Mutations in a minibinder designed against a Flavobacteriaceae acid protease

An aspartate in an Asp-Thr-Gly motif, the signature of aspartic proteases, is the landmark of the site examined here. The target is an acid protease from a Flavobacteriaceae bacterium, possibly a single domain of it, and the binder is an 85-residue minibinder. All structures and outcomes are computed, and none has been checked by experiment.

Target sequence: MKFVKKNLSKTNNTFLKDLLNKQQFVKVKLYKIKTQHLICFGSINNVKATFLIDTGASNSCISLENIDVYDLKTEGEKFEASGASDKKMEAILSKECKFKLGRFSMKKQKFVLLDLNHINSLLESQNVKKINGIIGAEFLKATKAIIDYNNLDLFLKI

Starting binder: SRELIRDFRFTLPDGGRLDVRIRIIRDGDDFFVHVRARIVDGKKRNIIVLPFLDKDGNLNVTIIVWSNNKKSARIYIFRIRLDDD

Predicted starting complex, target first:
């Protein structure tokens, strides 16, 4: 271990990346926002989008207001949602779309289209820009995702 | 370290039950937040759980429950003040 400080930091990143790349993983950069959440950048149908990573979400979702911006097609009819606070929430499933996170690419991803205004209002109250979607467990499991909180990297298996 | 637990129980519109446990552990300057949201009726549901610690020291937890075979979703919003001393 003759390159302890600099080699440990640089070597650990390089070894993990090189090892996982040999296992068909690609690296996606994560960013920690003021609210301690992790975000990443990507696109939906070639239109830029910001995603929050939420391991507590069973499904990935996109803000319902963005259907036209992302040229999303939908399945079934919209339905109204209700909550304990008497707030209505619409939810609908998208058809398959192109999805990218950094260098990771996927041709057939579905999203739940949900009203994210409450979440985005909380973010904006802390001077954090809005998010366009949330990446949930279904995607993270399907891609055998590895979240490196130390280096703020997301590894996704092709 | 200090631990705060808050338990909530809700009846879903279809008669199912949502049990929520919010566990907050303070270890020095660090917070660990664990939210368990469980639907107790054997039916599968989609769920989103998003904790949010604001700069005023409040934990905001948003839970959205949605079923593929129903035309409705529910949102549950929790705000918990974190006692610091």
């Amino acid at each position: 271990m003759k390159f302890v400080k600099k080699n440990l930091s640089k070597t650990n990143n390089t070894f993990l990346k090189d090892l996982l790349n040999k296992q068909q993983f690609v690296k996606v950069k994560l960013y920690k926002i003021k609210t301690q959440h992790l975000i990443c950048f990507g696109s939906i149908n070639n239109v830029k989008a910001t995603f929050l990573i939420d391991t507590g979400a069973s499904n990935s979702c996109i803000s319902l207001e963005n259907i036209d911006v992302y040229d999303l097609k939908t399945e079934g009819e919209k339905f109204e949602a209700s909550g304990a606070s008497d707030k209505k929430m619409e939810a609908i499933l998208s058809k398959e779309c192109k999805f990218k996170l950094g260098r990771f690419s996927m041709k057939k991803q579905k999203f739940v289209l949900l009203d994210l205004n409450h979440i985005n209002s909380l973010l904006e109250s802390q001077n954090v820009k809005k998010i366009n979607g949330i990446i949930g467990a279904e995607f993270l499991k399907a891609t055998k995702a590895i979240i490196d909180y130390n280096n703020l990297d997301l590894f996704l298996k092709i | 370290s200090r631990e705060l637990i808050r338990d909530f129980r809700f009846t879903l519109p279809d008669g199912g039950r949502l049990d929520v446990r919010i566990r907050i552990i303070r270890d020095g300057d660090d917070f660990f937040v664990h939210v368990r949201a469980r639907i107790v009726d054997g039916k599968k549901r989609n769920i989103i759980v998003l904790p949010f610690l604001d700069k005023d020291g409040n934990l905001n937890v948003t839970i959205i429950v949605w079923s593929n075979n129903k035309k409705s979703a529910r949102i549950y919003i929790f705000r918990i003040r974190l006692d610091d001393d």

In the starting model, the binder's fourth strand forms backbone hydrogen bonds with target Gly56 and Ser58, just past the motif's Asp54. It then runs toward target His37 and a helical stretch from His118 to Gln126. The fifth and sixth strands touch that stretch and a patch around target Met89 and Leu114. Each step mutates the running best and is compared with it.

Step 1. The combination of D54E, I64P and I77T ranks far lower and is dropped. Before the change, binder Ile64 in the fifth strand packs against target Met89 and Leu114, Ile77 in the sixth rests on target His118, and binder Asp54 only grazes target Gln126. The mutant has no reliable docked position. Proline lacks the amide hydrogen needed for strand pairing and threonine offers less nonpolar surface, so either could contribute, but the effects cannot be separated.

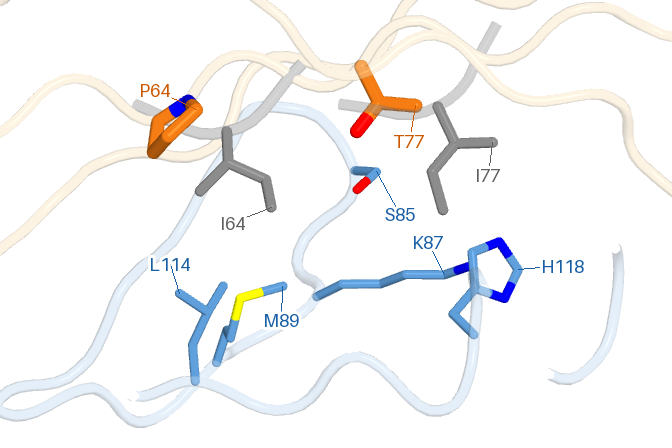
I64P and I77T near target Met89, Leu114 and His118, with old side chains in gray, new ones in orange and target residues in blue. Only one of the repeated predictions is pictured each time, with dashes for its possible hydrogen bonds; the text follows the consensus of the predictions, so the two can differ.

Step 2. With P13D, computed binding goes up, and the mutant becomes the running best. Neither proline nor aspartate at this binder loop position touches the target consistently, and elsewhere binder Ile75 loses its packing on target Met89. The contacts do not explain the gain.

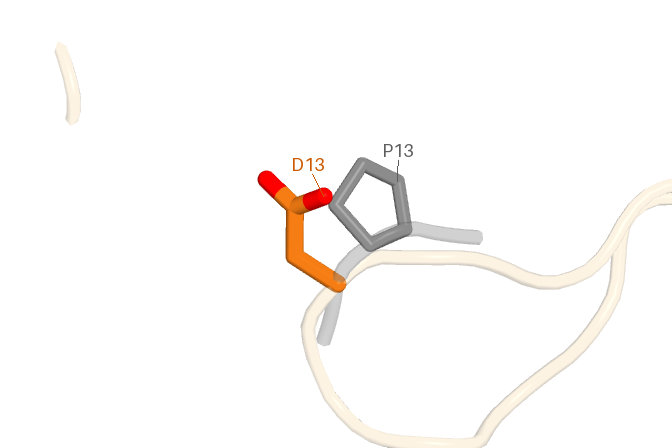
P13D, with no target residue near enough to be drawn.

Step 3. F52I is computed to be strongly favorable and is carried forward. Binder Phe52, in the fourth strand, lies against target Thr35, His37, Leu122, Leu123 and Gln126. Isoleucine keeps all of these neighbors except Gln126. A compact, branched hydrocarbon probably fits between His37 and the helix leucines more comfortably than a broad aromatic ring.

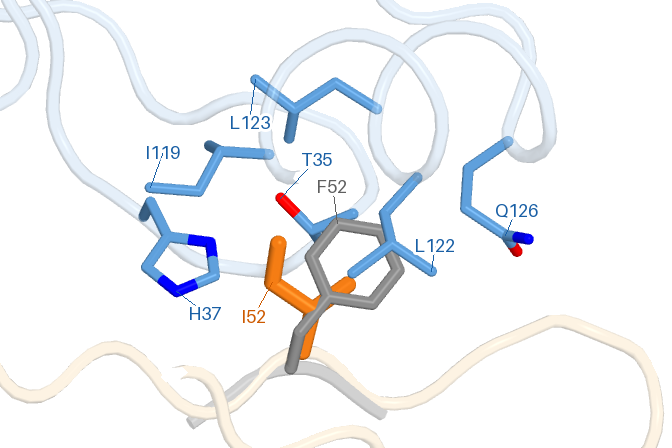
F52I among target Thr35, His37, Leu122, Leu123 and Gln126.

Step 4. Together, D13E, I52Q and I64T send computed binding sharply down, and the running best stands. Binder Asp13 only brushes target Lys88, whereas Ile52 occupies the His37 and Leu122 pocket and Ile64 covers target Met89 and Leu114. No dependable complex is predicted after the change. Making both hydrophobic positions polar is a plausible cause, although no single mutation can be blamed.

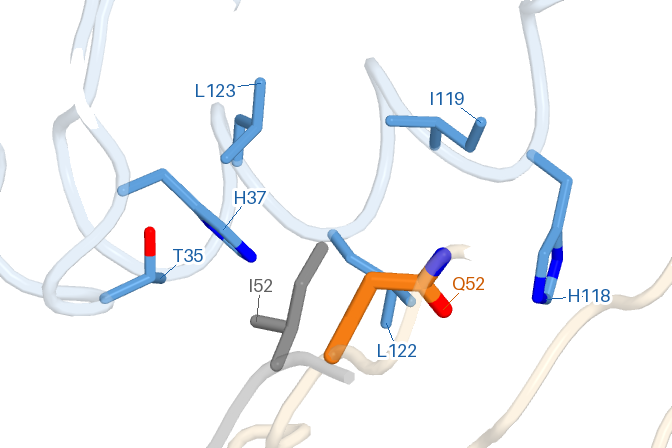
I52Q beside target His37, Ile119, Leu122 and Leu123.

Step 5. K71R leaves the ranking about level and is not kept. Binder Lys71, in a loop, hydrogen bonds to the backbone of target Glu77, packs on Phe79 and pairs its own backbone with Ala91. Arginine keeps the Glu77 and Ala91 bonds and reaches the backbone of Glu75, but leaves Phe79. The added bond and the lost packing may offset each other, or both may matter little.

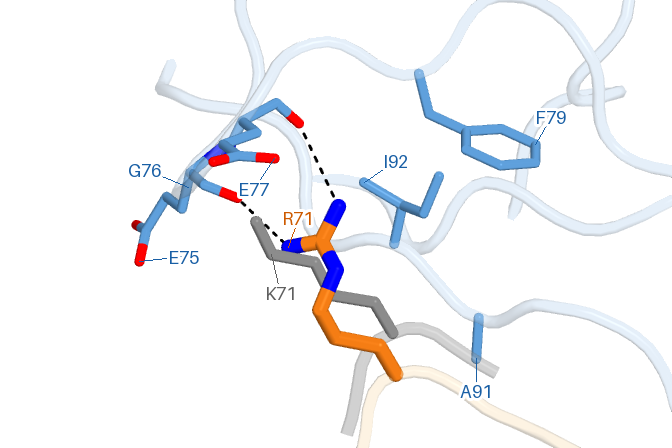
K71R near target Glu75, Glu77, Phe79 and Ala91.

Step 6. D54N ranks lower and is discarded. Binder Asp54, in the fourth strand, hardly meets target Gln126, while asparagine both hydrogen bonds to it and packs against it. Target His37 meanwhile gains contact with binder Leu50 and loses it with Ile52. That shift may be costly, but the contacts offer no clear explanation, and an added hydrogen bond evidently does not ensure a better prediction.

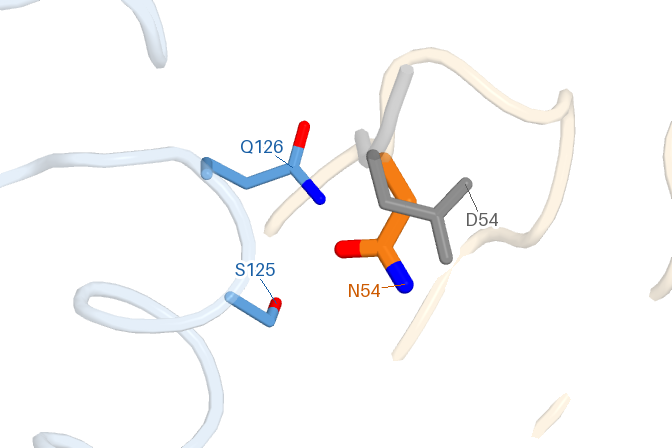
D54N next to target Ser125 and Gln126.

Step 7. L50K is computed to be highly unfavorable, so leucine stays. Binder Leu50 projects from the fourth strand onto target Leu52 and Ile119, and with lysine the binder has no well-defined placement. Although target Asp54 is nearby, the likely problem is the cost of burying a charge among hydrocarbon side chains.

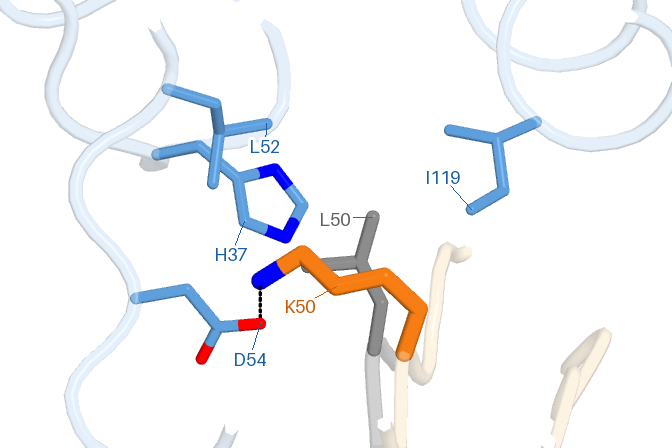
L50K with target His37, Leu52, Asp54 and Ile119.

Step 8. For K71S, computed binding is essentially unchanged, and the mutation is set aside. Serine loses the lysine's bond to target Glu77 but retains the Phe79 contact and the backbone pairing with Ala91. Elsewhere, the backbone bond to target Gln126 passes from binder Lys55 to Leu53, and binder Ile75 leaves target His118. Taken with step 5, this suggests that position 71 needs neither length nor charge.

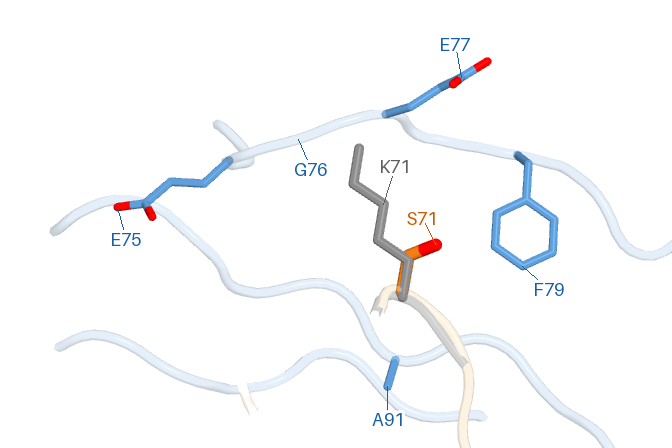
K71S near target Glu77, Phe79 and Ala91.

Step 9. L50W ranks much lower and is rejected. The packing of binder Leu50 against target Leu52 and Ile119 gives way to a model with no trustworthy binding arrangement. Tryptophan is largely nonpolar but much bulkier than leucine. Together with step 7, the result implies that this pocket is selective for size as well as hydrophobicity.

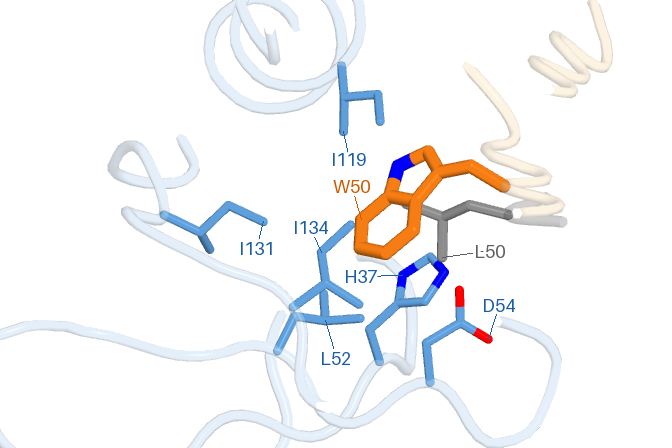
L50W among target Leu52, Asp54, Ile119, Ile131 and Ile134.

Step 10. I75V is computed to be roughly neutral, leaving the running best in place. Both residues, in the binder's sixth strand, pair backbones with target Lys87 and pack against it, but valine touches Met89 instead of His118. Binder Leu50 loses target Leu52, Ile52 loses target Thr35, and backbone bonding to target Gln126 moves from Lys55 to Leu53 and Asp54. Either branched side chain appears adequate for maintaining the strand pairing.

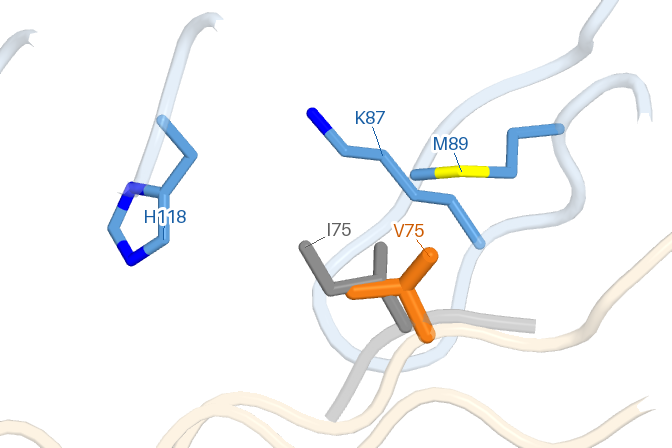
I75V with target Lys87, Met89 and His118.

Step 11. Computed binding falls steeply with I52N, which is not retained. Binder Ile52 contacts target Thr35, His37, Leu122 and Leu123, whereas the asparagine variant cannot be placed on the target with confidence. Because asparagine is close to isoleucine in size, polarity is the likelier fault: its amide would give up water for a largely nonpolar pocket.

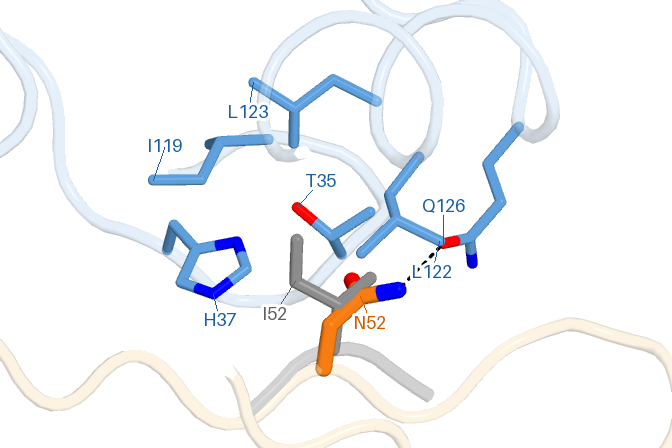
I52N facing target Thr35, His37, Leu122 and Leu123.

Step 12. The set V49F, K55R and T62S ranks far below the running best and is dropped. At binder position 49, the backbone bond to target Gly56 is replaced by simple packing. In the loop, Arg55 keeps the lysine's bond to the target Ser125 backbone but loses Gln126, which binder Leu53 picks up. Ser62, in the fifth strand, still hydrogen bonds to target His118 but lacks threonine's packing on His118 and Ile119. Binder Ile52 also leaves target Thr35 and His37, and Ile64 leaves Met89. This broad loosening may explain the decline, but it cannot be assigned to one mutation.

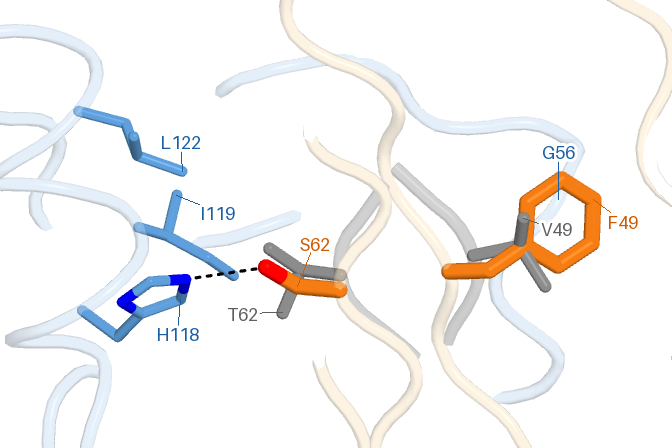
T62S and V49F near target Gly56, His118 and Ile119.

Step 13. T62V is computed to be favorable and gives a new running best. Valine replaces the hydroxyl of binder Thr62 with a methyl group, giving up the hydrogen bond and packing with target His118 while staying on Ile119. Binder Ile52 shifts onto target Ile119 and away from Thr35 and Leu123, and Leu53 and Asp54 take over from Lys55 in backbone bonding to target Gln126. Nonpolar contact with Ile119 seems to be worth more here than the hydrogen bond, which is consistent with the serine variant in step 12.

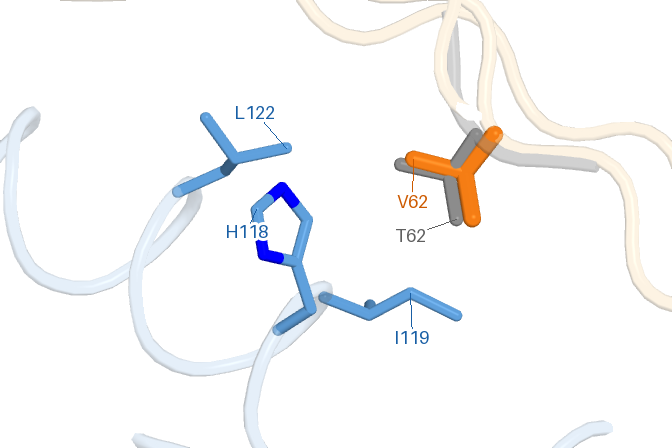
T62V against target His118, Ile119 and Leu122.

Step 14. D30E makes no appreciable difference to computed binding and is not adopted. Binder Asp30, in the third strand, hydrogen bonds to the backbone of target Lys5, whereas the longer glutamate packs on Val4. This spot beside the target's N-terminal segment appears to accept either acid.

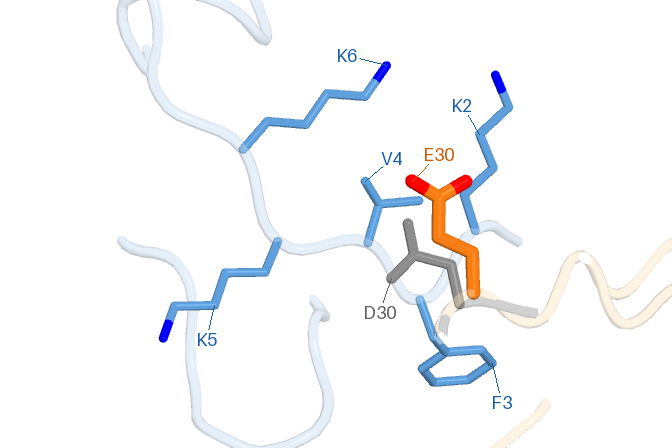
D30E alongside target Phe3, Val4 and Lys5.

Step 15. D29N ranks about the same, so the running best is unchanged. Binder Asp29, in a loop, rests against target Lys5, and asparagine makes no persistent contact. Binder Val33 also loses target Phe3, and Pro51 loses Met1. The prediction seems to depend little on these contacts or on this negative charge.

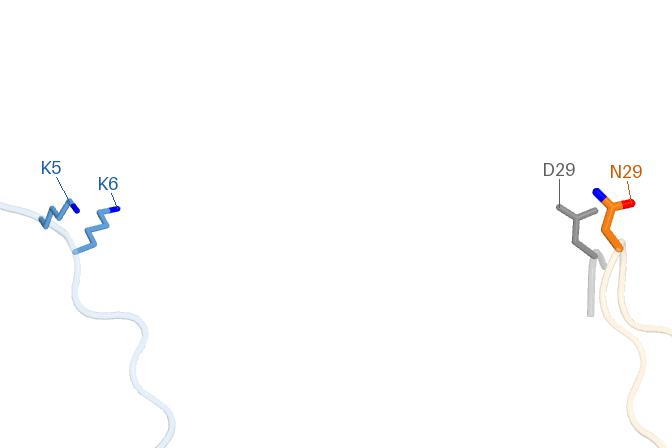
D29N near target Lys5 and Lys6.

Step 16. Combining I52W, K55Q and S72K is computed to be very unfavorable, and none is kept. Beforehand, binder Ile52 packs on target His37, Ile119 and Leu122, Lys55 touches Ser125, and Ser72 in the sixth strand skims Lys88 through Ala91. Afterward, the prediction settles on no convincing complex. An oversized tryptophan would agree with the preference for isoleucine over phenylalanine in step 3, but the other mutations may contribute.

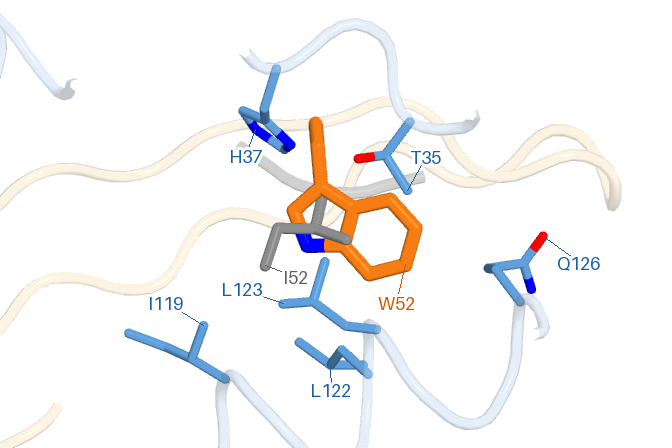
I52W with target His37, Ile119, Leu122 and Leu123.

Step 17. With I47L, K70F and K71R, computed binding goes up, and all are carried forward. Binder Leu47, in the fourth strand, preserves the isoleucine's backbone bonds to target Ser58. In the loop, Lys70 makes only glancing contact with target Ala91, whereas Phe70 packs on Ala91, Leu93 and Val112. Arg71 stays on target Phe79 but loses the bonds to Glu77 and Ala91. Binder Ile48 gains target Ile134, Ile64 gains Leu114, and Asn46 leaves Asn59. Covering a nonpolar patch with phenylalanine is a plausible source of the gain, especially as K71R alone is neutral in step 5, but neither K70F nor I47L is tested separately.

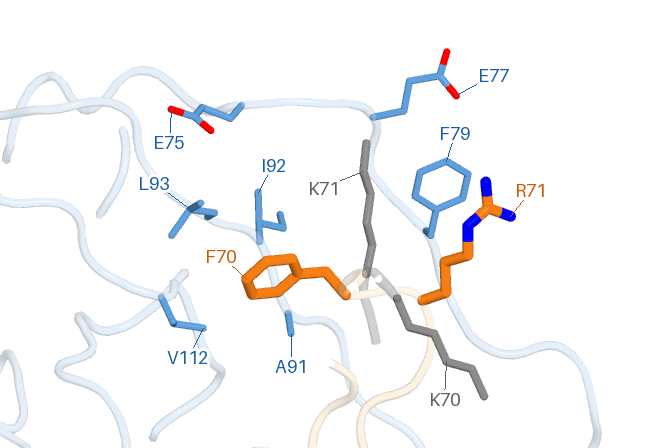
K71R and K70F near target Phe79, Ala91, Leu93 and Val112.

The design from step 17 is the overall best. It carries P13D, I47L, F52I, T62V, K70F and K71R, ranks far higher than the starting binder, and has a confidently predicted interface.

Final binder: SRELIRDFRFTLDDGGRLDVRIRIIRDGDDFFVHVRARIVDGKKRNLIVLPILDKDGNLNVVIIVWSNNFRSARIYIFRIRLDDD

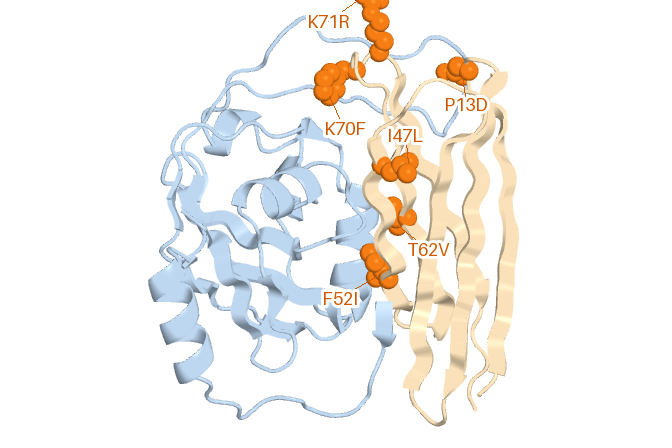
The whole final complex, with the target in pale blue, the binder in pale orange and side chains that differ from the start as orange spheres.

For this target, the predictions favor backbone pairing supported by closely fitted hydrophobic side chains. Binder Leu47 and Val49 pair with target Ser58 and Gly56, Ala73 and Ile75 with Met89 and Lys87, and Phe31 and Val33 with Phe3 and Met1. The clearest side-chain preferences lie around target Ile119: leucine at binder position 50, isoleucine at 52 and valine at 62, all aliphatic and moderate in size. Binder Ile64, Trp66 and Phe70 cover the target surface formed by Met89, Ala91, Leu93, Val112 and Leu114, where nonpolar residues appear suitable, although their individual contributions are not isolated.

Binder positions 29, 30, 71 and 75 tolerate the substitutions tried, while aspartate is preferred to proline at 13 and to asparagine at 54 for reasons that remain unclear. The predictions argue against charge or great bulk at position 50 and against polar or aromatic residues at 52. Less directly, they discourage proline or threonine at 64 and changes that break the backbone pairing at 49.